The target is a BrnT family toxin from Moraxellaceae.

Target sequence: MDCLELFMIFEWDENKNRSNIQKHKVSFDQAKDIFGVQTTIFVQDEIVDGEQRWKAIGTYNGISYLLVVHTYHSDDGEEYIRIISARKLSTGELTRWLS

Starting minibinder: QPSLFPLAFWINLGGNSRRAEVELELEDDDSVTAHIRLRDGREAVLRLRRTPDGWEAEVEDASPEISAEEARQLEERLEATAELWIAVARAERQ

The predicted pose of the binder on its target:
């Protein structure tokens, strides 16, 4: 794990975390790990209630890729990330993008 | 009319890794232009071309405050995941 996490403050709704575990078998604690990986990319997602959402796509083990929907802002040198949902990318999605 | 696709990357310059905004011009199958805006206001334009060994990036234009070493760091960063982020950008355009 590199030192990117020293700048990041993570938050989430615990009810959403529990729902995400039930639906996708991924916890938000696990999902936050890709934010410390320099190869992760961020793709703009929709604006919801005036707030810009992003999709983070990355992996910490080189095998499984995660897609993490979040909001993001920076203030006074800190990165504030609110995780909204997280899931593994399917083999079909990866094959389509990387083939 | 050029197709612009917005992304963001972690870009590490001088030991500071910060989330930088990137807009991609998807020109053809073998070339992409990336317009980078760093958080401190510095900007760079990189041209990426597909070669037999993968994607290669070269800084085409950059703010005067970007050193030669920083330019190489930008090139390396974009090359490192080029297959992924170019593929994602093209898929989202279809």
């Amino acid at each position: 794990m590199d030192c990117l996490e020293l700048f990041m403050i993570f938050e989430w709704d615990e009810n959403k975390n529990r729902s995400n575990i039930q639906k996708h078998k991924v916890s938000f604690d696990q999902a936050k790990d890709i934010f410390g990986v320099q190869t992760t990319i961020f793709v703009q997602d929709e604006i919801v209630d005036g707030e810009q959402r992003w999709k983070a796509i990355g992996t910490y083990n080189g095998i499984s890729y995660l897609l993490v929907v979040h909001t993001y802002h920076s203030d006074d040198g800190e990165e504030y990330i609110r995780i909204i949902s997280a899931r593994k990318l399917s083999t079909g999605e990866l094959t389509r993008w990387l083939s | 009319q050029p197709s612009l696709f917005p992304l963001a990357f972690w870009i590490n310059l001088g030991g500071n890794s910060r989330r930088a905004e990137v807009e991609l011009e998807l020109e053809d199958d073998d070339s992409v232009t990336a317009h980078i805006r760093l958080r401190d206001g510095r900007e760079a334009v990189l041209r990426l071309r597909r070669t037999p060994d993968g994607w290669e990036a070269e800084v085409e234009d950059a703010s005067p405050e970007i050193s030669a070493e920083e330019a190489r760091q930008l090139e390396e960063r974009l090359e490192a995941t080029a297959e992924l982020w170019i593929a994602v950008a093209r898929a989202e355009r279809q």

All structures here are computed, and every statement about binding comes from assessing those modelled interfaces, with nothing measured.

Q: The starting binder serves as the first template. Its loop residue N12 grazes target Q38, while R18, on its second strand, touches target F7, hydrogen-bonds to the backbone of G77 and forms a salt bridge with E79. What does N12H+R18E do?

A: The pair is predicted to be roughly neutral, and the template stays. Neither new residue keeps a lasting contact, and binder S17 lets go of target L4 and Q38. R18's contacts may be dispensable, though the paired swaps could mask each other.

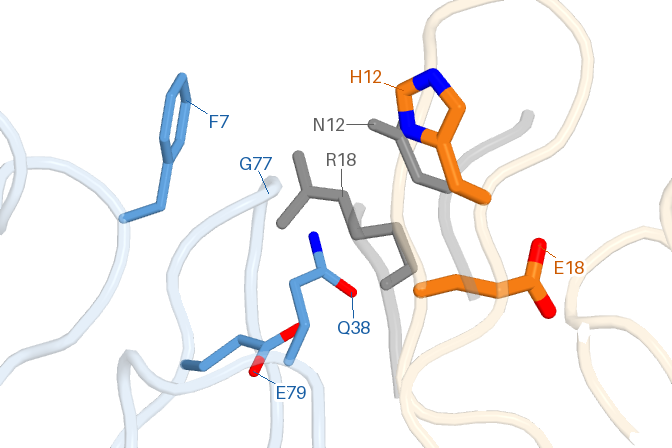
N12H+R18E near target F7, Q38, G77 and E79, with old side chains in gray, new ones in orange and target residues in blue. Dashes in these pictures mark polar contacts in a single prediction; only those that persist from model to model count as bonds in the text.

Q: How does N12S fare, alone at the binder position that skims target Q38?

A: Predicted affinity falls, so the swap is dropped. Serine only brushes target L4, and binder W10 and S17 both lose target Q38. Asparagine may help arrange this loop more than it grips the target.

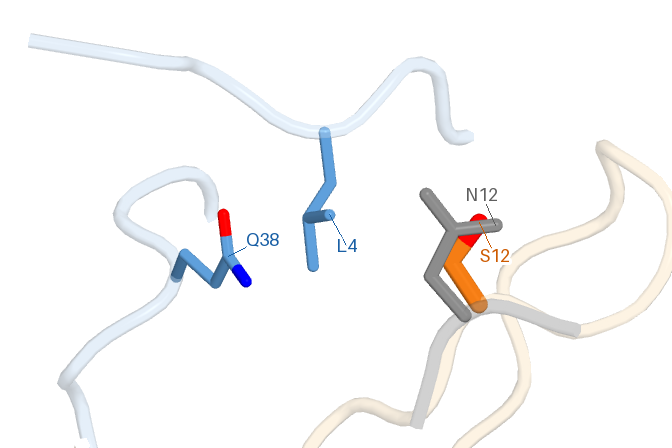
N12S with target L4 and Q38.

Q: On the binder's first strand, A8 hydrogen-bonds backbone to backbone with target F42 and nestles against F42 and W54. On the binder's helix, R77 hydrogen-bonds to the backbone of target Q38. What follows from A8S+R77F?

A: This variant is a predicted loss and is set aside. It cannot be placed reliably on the target. Serine may be too polar for its aromatic neighbours, and phenylalanine cannot donate arginine's hydrogen bond, but either swap could be responsible.

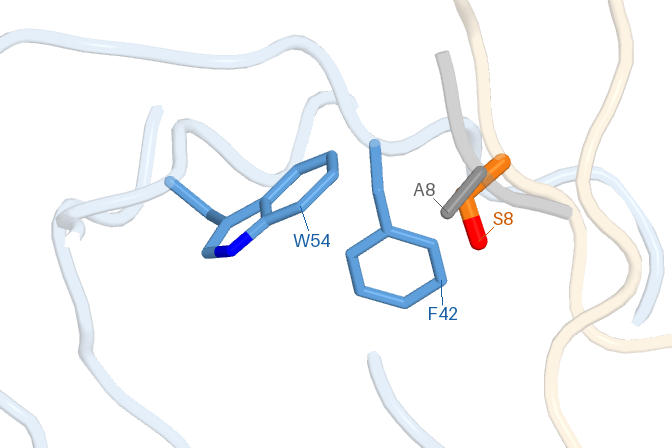
A8S beside target F42 and W54.

Q: Early in the binder's first strand, F5 rests against target V43 and P6 against target Q44. What is the effect of F5V+P6K?

A: Predicted affinity rises, and this variant becomes the template. V5 makes no lasting contact, but K6 keeps touching target Q44 and adds a backbone hydrogen bond to it. Binder A91 also reaches target W97, and binder E92 reaches target V43. Lysine has the backbone NH that proline lacks, which plausibly extends the strand pairing, although neither swap is tested alone.

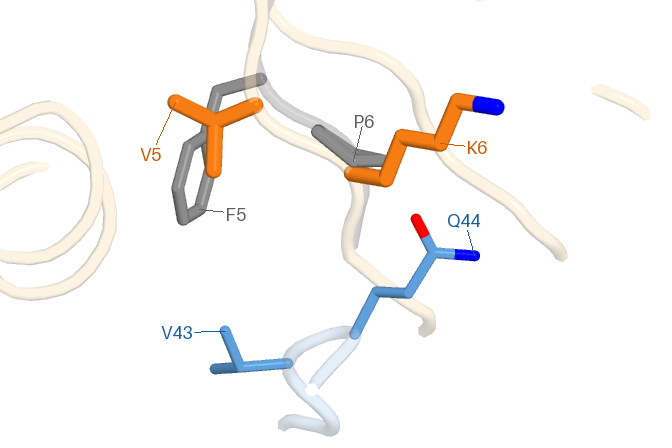
F5V+P6K alongside target V43 and Q44.

Q: In this template, binder N12 has no persistent contact with the target. What happens with N12P?

A: Computed binding goes down, and asparagine stays. Proline makes no lasting contact either, so contacts do not explain the result. As with serine, an effect on loop shape is possible.

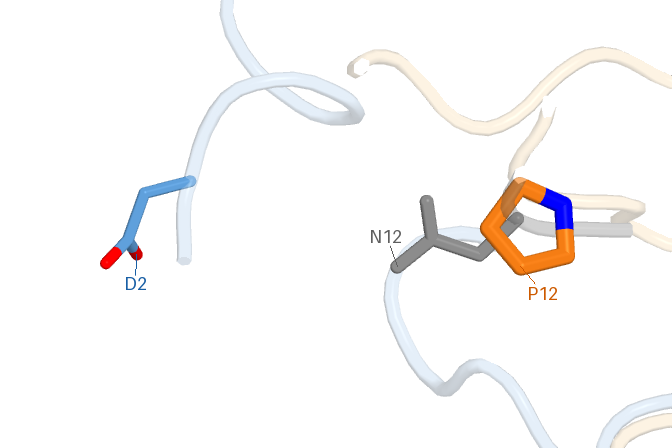
N12P shown with target D2.

Q: F9, on the binder's first strand, leans on target I41. How does F9M compare?

A: The swap is predicted to be about neutral and is not adopted. Methionine gives up target I41 and just grazes F42. A flexible nonpolar chain seems an adequate substitute for the ring in this template.

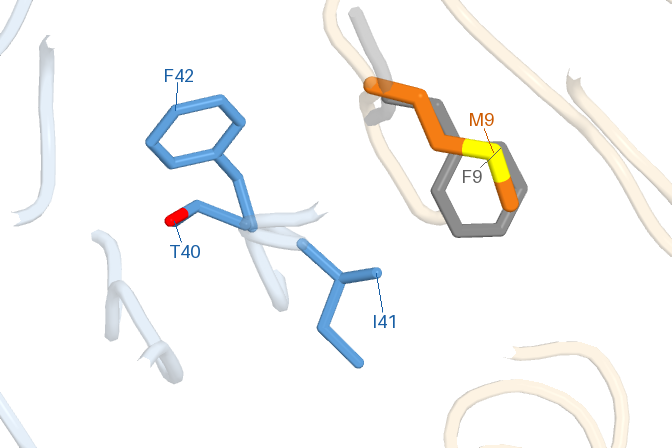
F9M near target T40, I41 and F42.

Q: R19, on the binder's second strand, lies against target F42 and Y72 and hydrogen-bonds to H70. What does R19L bring?

A: It brings a large predicted loss and is discarded. The model no longer settles on a dependable complex. Arginine probably suits this site because its long chain can lie along aromatic rings while its tip donates a hydrogen bond. Leucine is shorter and has no polar tip.

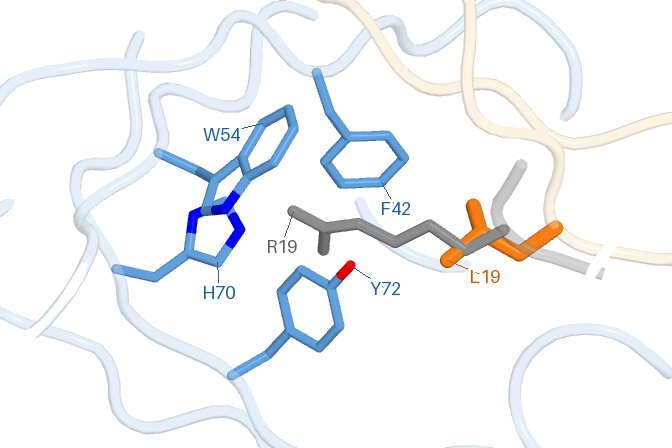
R19L among target F42, W54, H70 and Y72.

Q: Binder R77 reaches from the helix to hydrogen-bond with the backbone of target Q38. What about R77N?

A: The swap is predicted to be deleterious, so the template holds. Asparagine only skims target Q38, while binder R39 loses its bond to target S74 and binder V88 leaves target I41. Being polar is apparently insufficient here without arginine's reach.

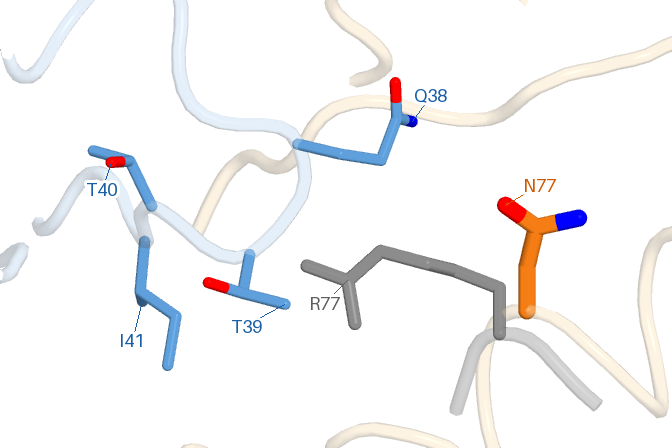
R77N with target Q38, T39, T40 and I41.

Q: Binder L7 sits between the strand-pairing residues K6 and A8 and touches target V43. Where does L7K lead?

A: Predicted affinity falls sharply, and leucine is retained. Lysine finds no stable partner, and the binder moves on the target. Binder K6 and A8 lose their backbone bonds, and binder W10 takes over the pairing with target F42. A charge beside nonpolar V43 may push the strand out of register.

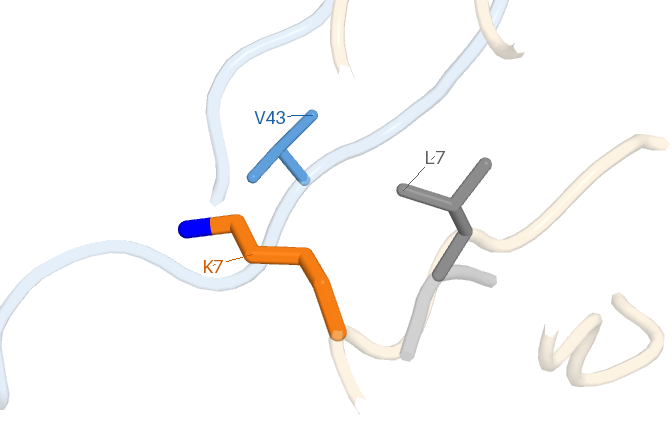
L7K near target V43, with the old binder superimposed on the new pose.

Q: Binder loop residue R39 hydrogen-bonds to target S74 and forms a salt bridge with E79, while binder R77 bonds to the backbone of target Q38. What results from R39F+R77M?

A: Computed binding goes down steeply, and the pair is dropped. Neither replacement stays in contact with the target. Nonpolar side chains cannot reproduce these polar links, which is the likely cause, though this variant cannot divide the cost between the swaps.

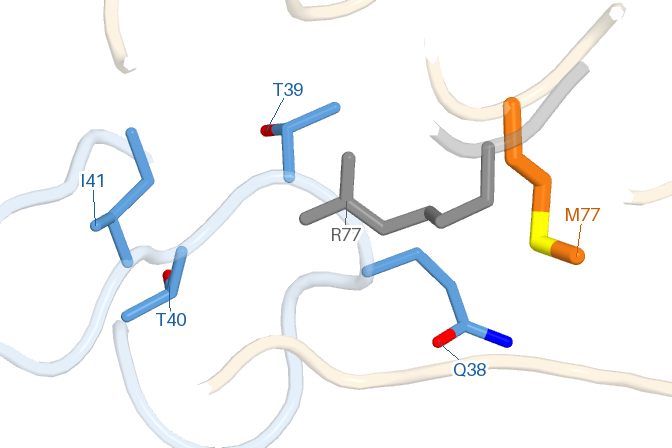
R77M near target Q38, T39, T40 and I41.

Q: S17, in a binder loop, touches target L4 and hydrogen-bonds to Q38. How does S17P turn out?

A: It is a predicted gain and joins the template. Proline keeps the contact with target L4 but gives up the hydrogen bond. Its ring may stiffen the loop in a useful shape while offering leucine a nonpolar surface.

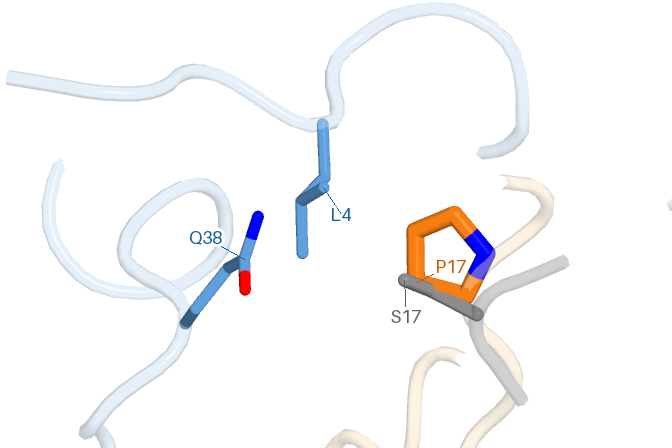
S17P with target L4 and Q38.

Q: On the binder's helix, T81 sits against target T39. What does T81V do?

A: Predicted affinity falls a long way, so threonine remains. Valine still touches target T39, but binder F9 loses target I41 and binder W10 loses target Q38. The two side chains are similar in shape, suggesting that the hydroxyl matters, although no hydrogen bond from it to the target is seen.

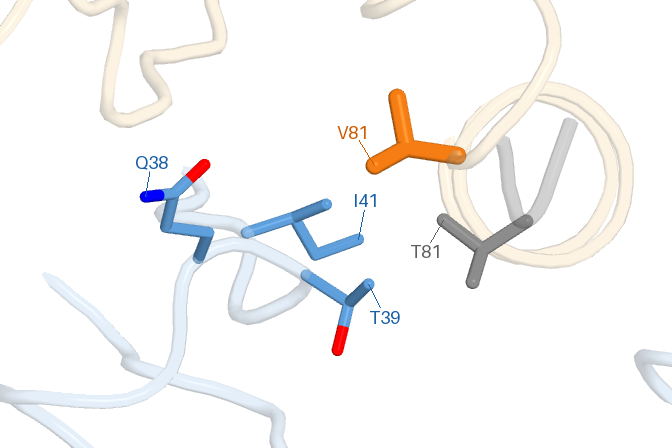
T81V beside target Q38, T39 and I41.

Q: W10, on the binder's first strand, fits among target residues including Q38 and F42 and hydrogen-bonds to the backbone of F35. Binder R19 engages target F42, H70 and Y72. What comes of W10M+R19V?

A: The pair is predicted to be strongly deleterious and is not kept. No trustworthy bound arrangement emerges. Methionine lacks tryptophan's broad ring and NH donor, and valine lacks arginine's length and charge. Since R19L alone has a similar effect, the importance of W10 cannot be separated out.

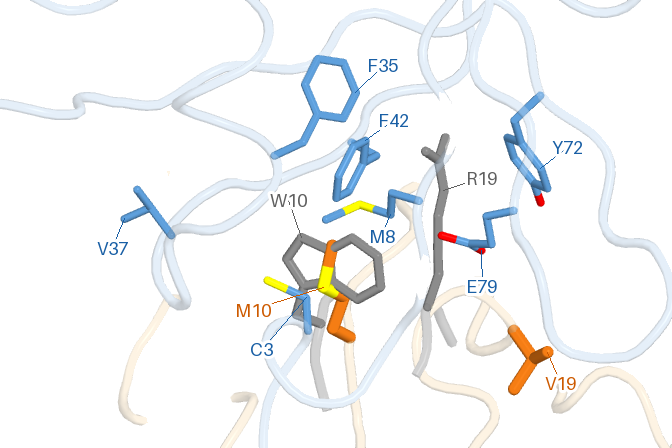
W10M+R19V amid target C3, M8, F35, V37, F42, Y72 and E79.

Q: Binder loop residue N16 makes glancing contact with target F7. What is the outcome of N16D?

A: Computed binding goes down, leaving the template unchanged. Aspartate has no lasting target contact. Losing so light a touch explains little, but a negative charge may be unwelcome beside an aromatic ring.

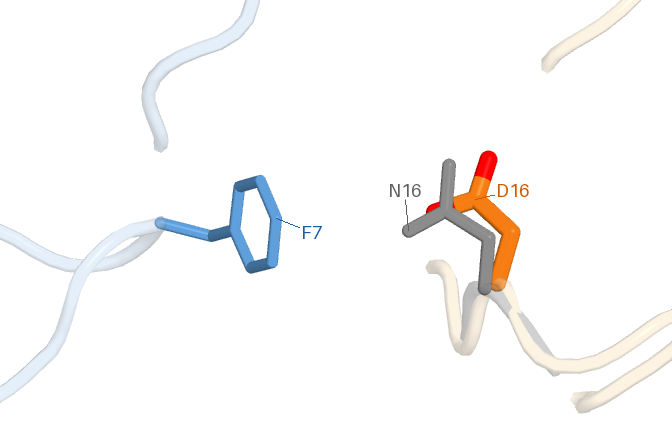
N16D near target F7.

Q: Binder R39 bonds to target S74 and pairs with the negative charge of E79. How does R39M fare?

A: The result is a predicted loss, and arginine stays. Methionine merely brushes target Y72 and S74. It offers length without charge or a hydrogen-bond donor, so the polar tip is probably what counts, consistent with the variant containing R39F.

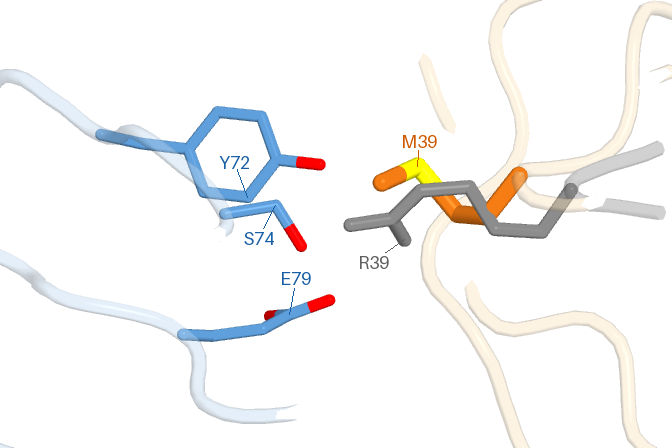
R39M with target Y72, S74 and E79.

Q: Binder F9 still rests on target I41, and the template now carries S17P. What does F9M do in this setting?

A: Predicted affinity falls, and the swap is left out. Methionine makes only faint contact with target T40, I41 and F42. Given the earlier neutral result, the ring's advantage seems to depend on its surroundings, and the contacts do not show why.

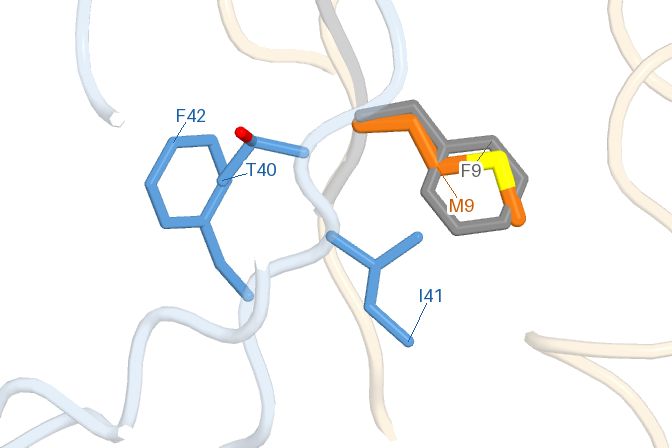
F9M alongside target T40, I41 and F42.

Q: Near the end of the binder's helix, E92 touches target V43 and forms a salt bridge with K55. What follows from E92L?

A: This swap is predicted to be deleterious and is not carried forward. Leucine keeps target V43 but cannot make the salt bridge, and binder K6 loses its backbone bond to target Q44. The charge pair may help secure this end of the interface.

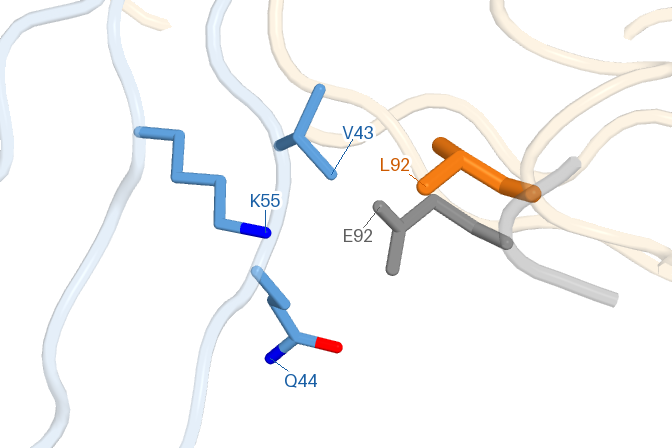
E92L near target V43, Q44 and K55.

Q: W85, on the binder's helix, presses against target I41. What happens with W85M?

A: Computed binding goes up, and the variant becomes the template. Methionine keeps target I41, which binder T81 now reaches too. Binder N16 gains a hydrogen bond to the backbone of target G77, and binder R19 gains a salt bridge with target E79. In exchange, binder L7, F9 and W10 lose target V43, I41 and L4, respectively. A slimmer, flexible side chain may let the binder settle more comfortably.

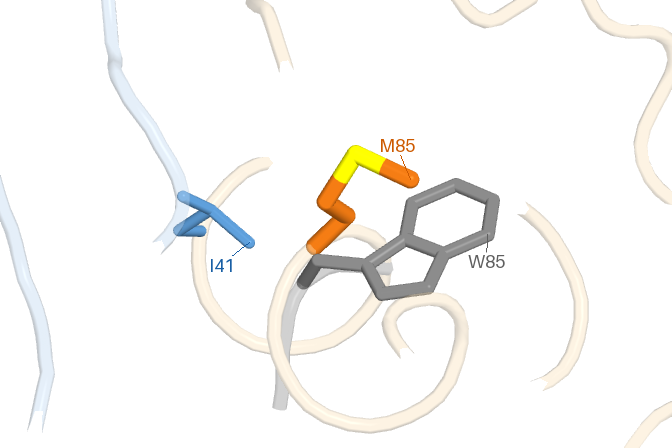
W85M against target I41.

Q: With M85 in place, binder T81 touches both target T39 and I41. How does T81V fare here?

A: It is again a large predicted loss, and threonine is kept. Valine preserves both contacts, yet binder W10 loses target F7 and Q38, and binder N16 loses its bond to target G77. The repeat suggests that the hydroxyl helps position the binder indirectly.

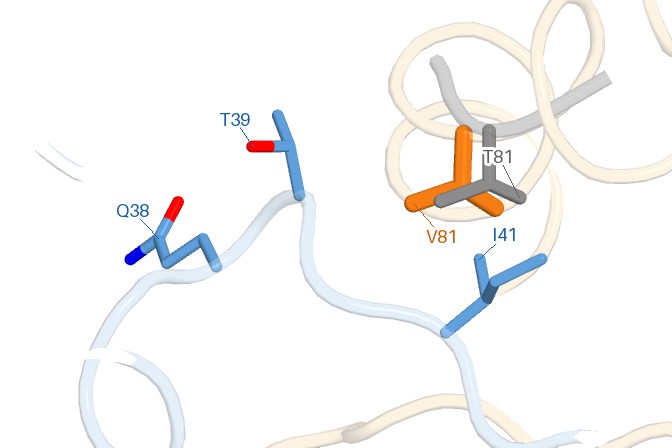
T81V with target Q38, T39 and I41.

The best design carries F5V+P6K+S17P+W85M. Its predicted affinity is far above that of the starting binder, and its interface is modelled with confidence.

Final sequence: QPSLVKLAFWINLGGNPRRAEVELELEDDDSVTAHIRLRDGREAVLRLRRTPDGWEAEVEDASPEISAEEARQLEERLEATAELMIAVARAERQ

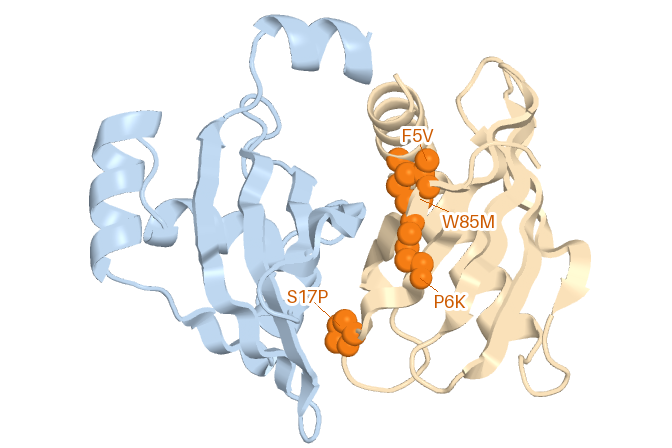
The whole final complex, with the target in pale blue, the binder in pale orange and side chains that differ from the start as orange spheres.

For this target, the predictions favor a binder strand that pairs through K6 and A8 with the backbones of target Q44 and F42. That calls for a free backbone NH at binder position 6 and a nonpolar residue at 7. Small A8 and broad W10 fit against target F42, though both are replaced only in paired swaps. In the binder loop, the predictions favor asparagine at 12 and 16, and proline at 17 against target L4 and F7.

They also favor long, positively charged donors on the binder: R19 at target F42, H70, Y72 and E79, R39 at target S74, and R77 at the backbone of target Q38. Along the binder helix, L84, M85, A87, V88 and A91 cover the nonpolar patch around target I41 and W97, with methionine preferred to tryptophan at 85. This face is flanked by binder T81, which appears to need its hydroxyl, and binder E92, whose negative charge meets target K55.

The changes to avoid, by these predictions, are lysine at binder position 7, aspartate at 16, shorter or nonpolar replacements for those arginines, and the loss of polarity at 81 or 92.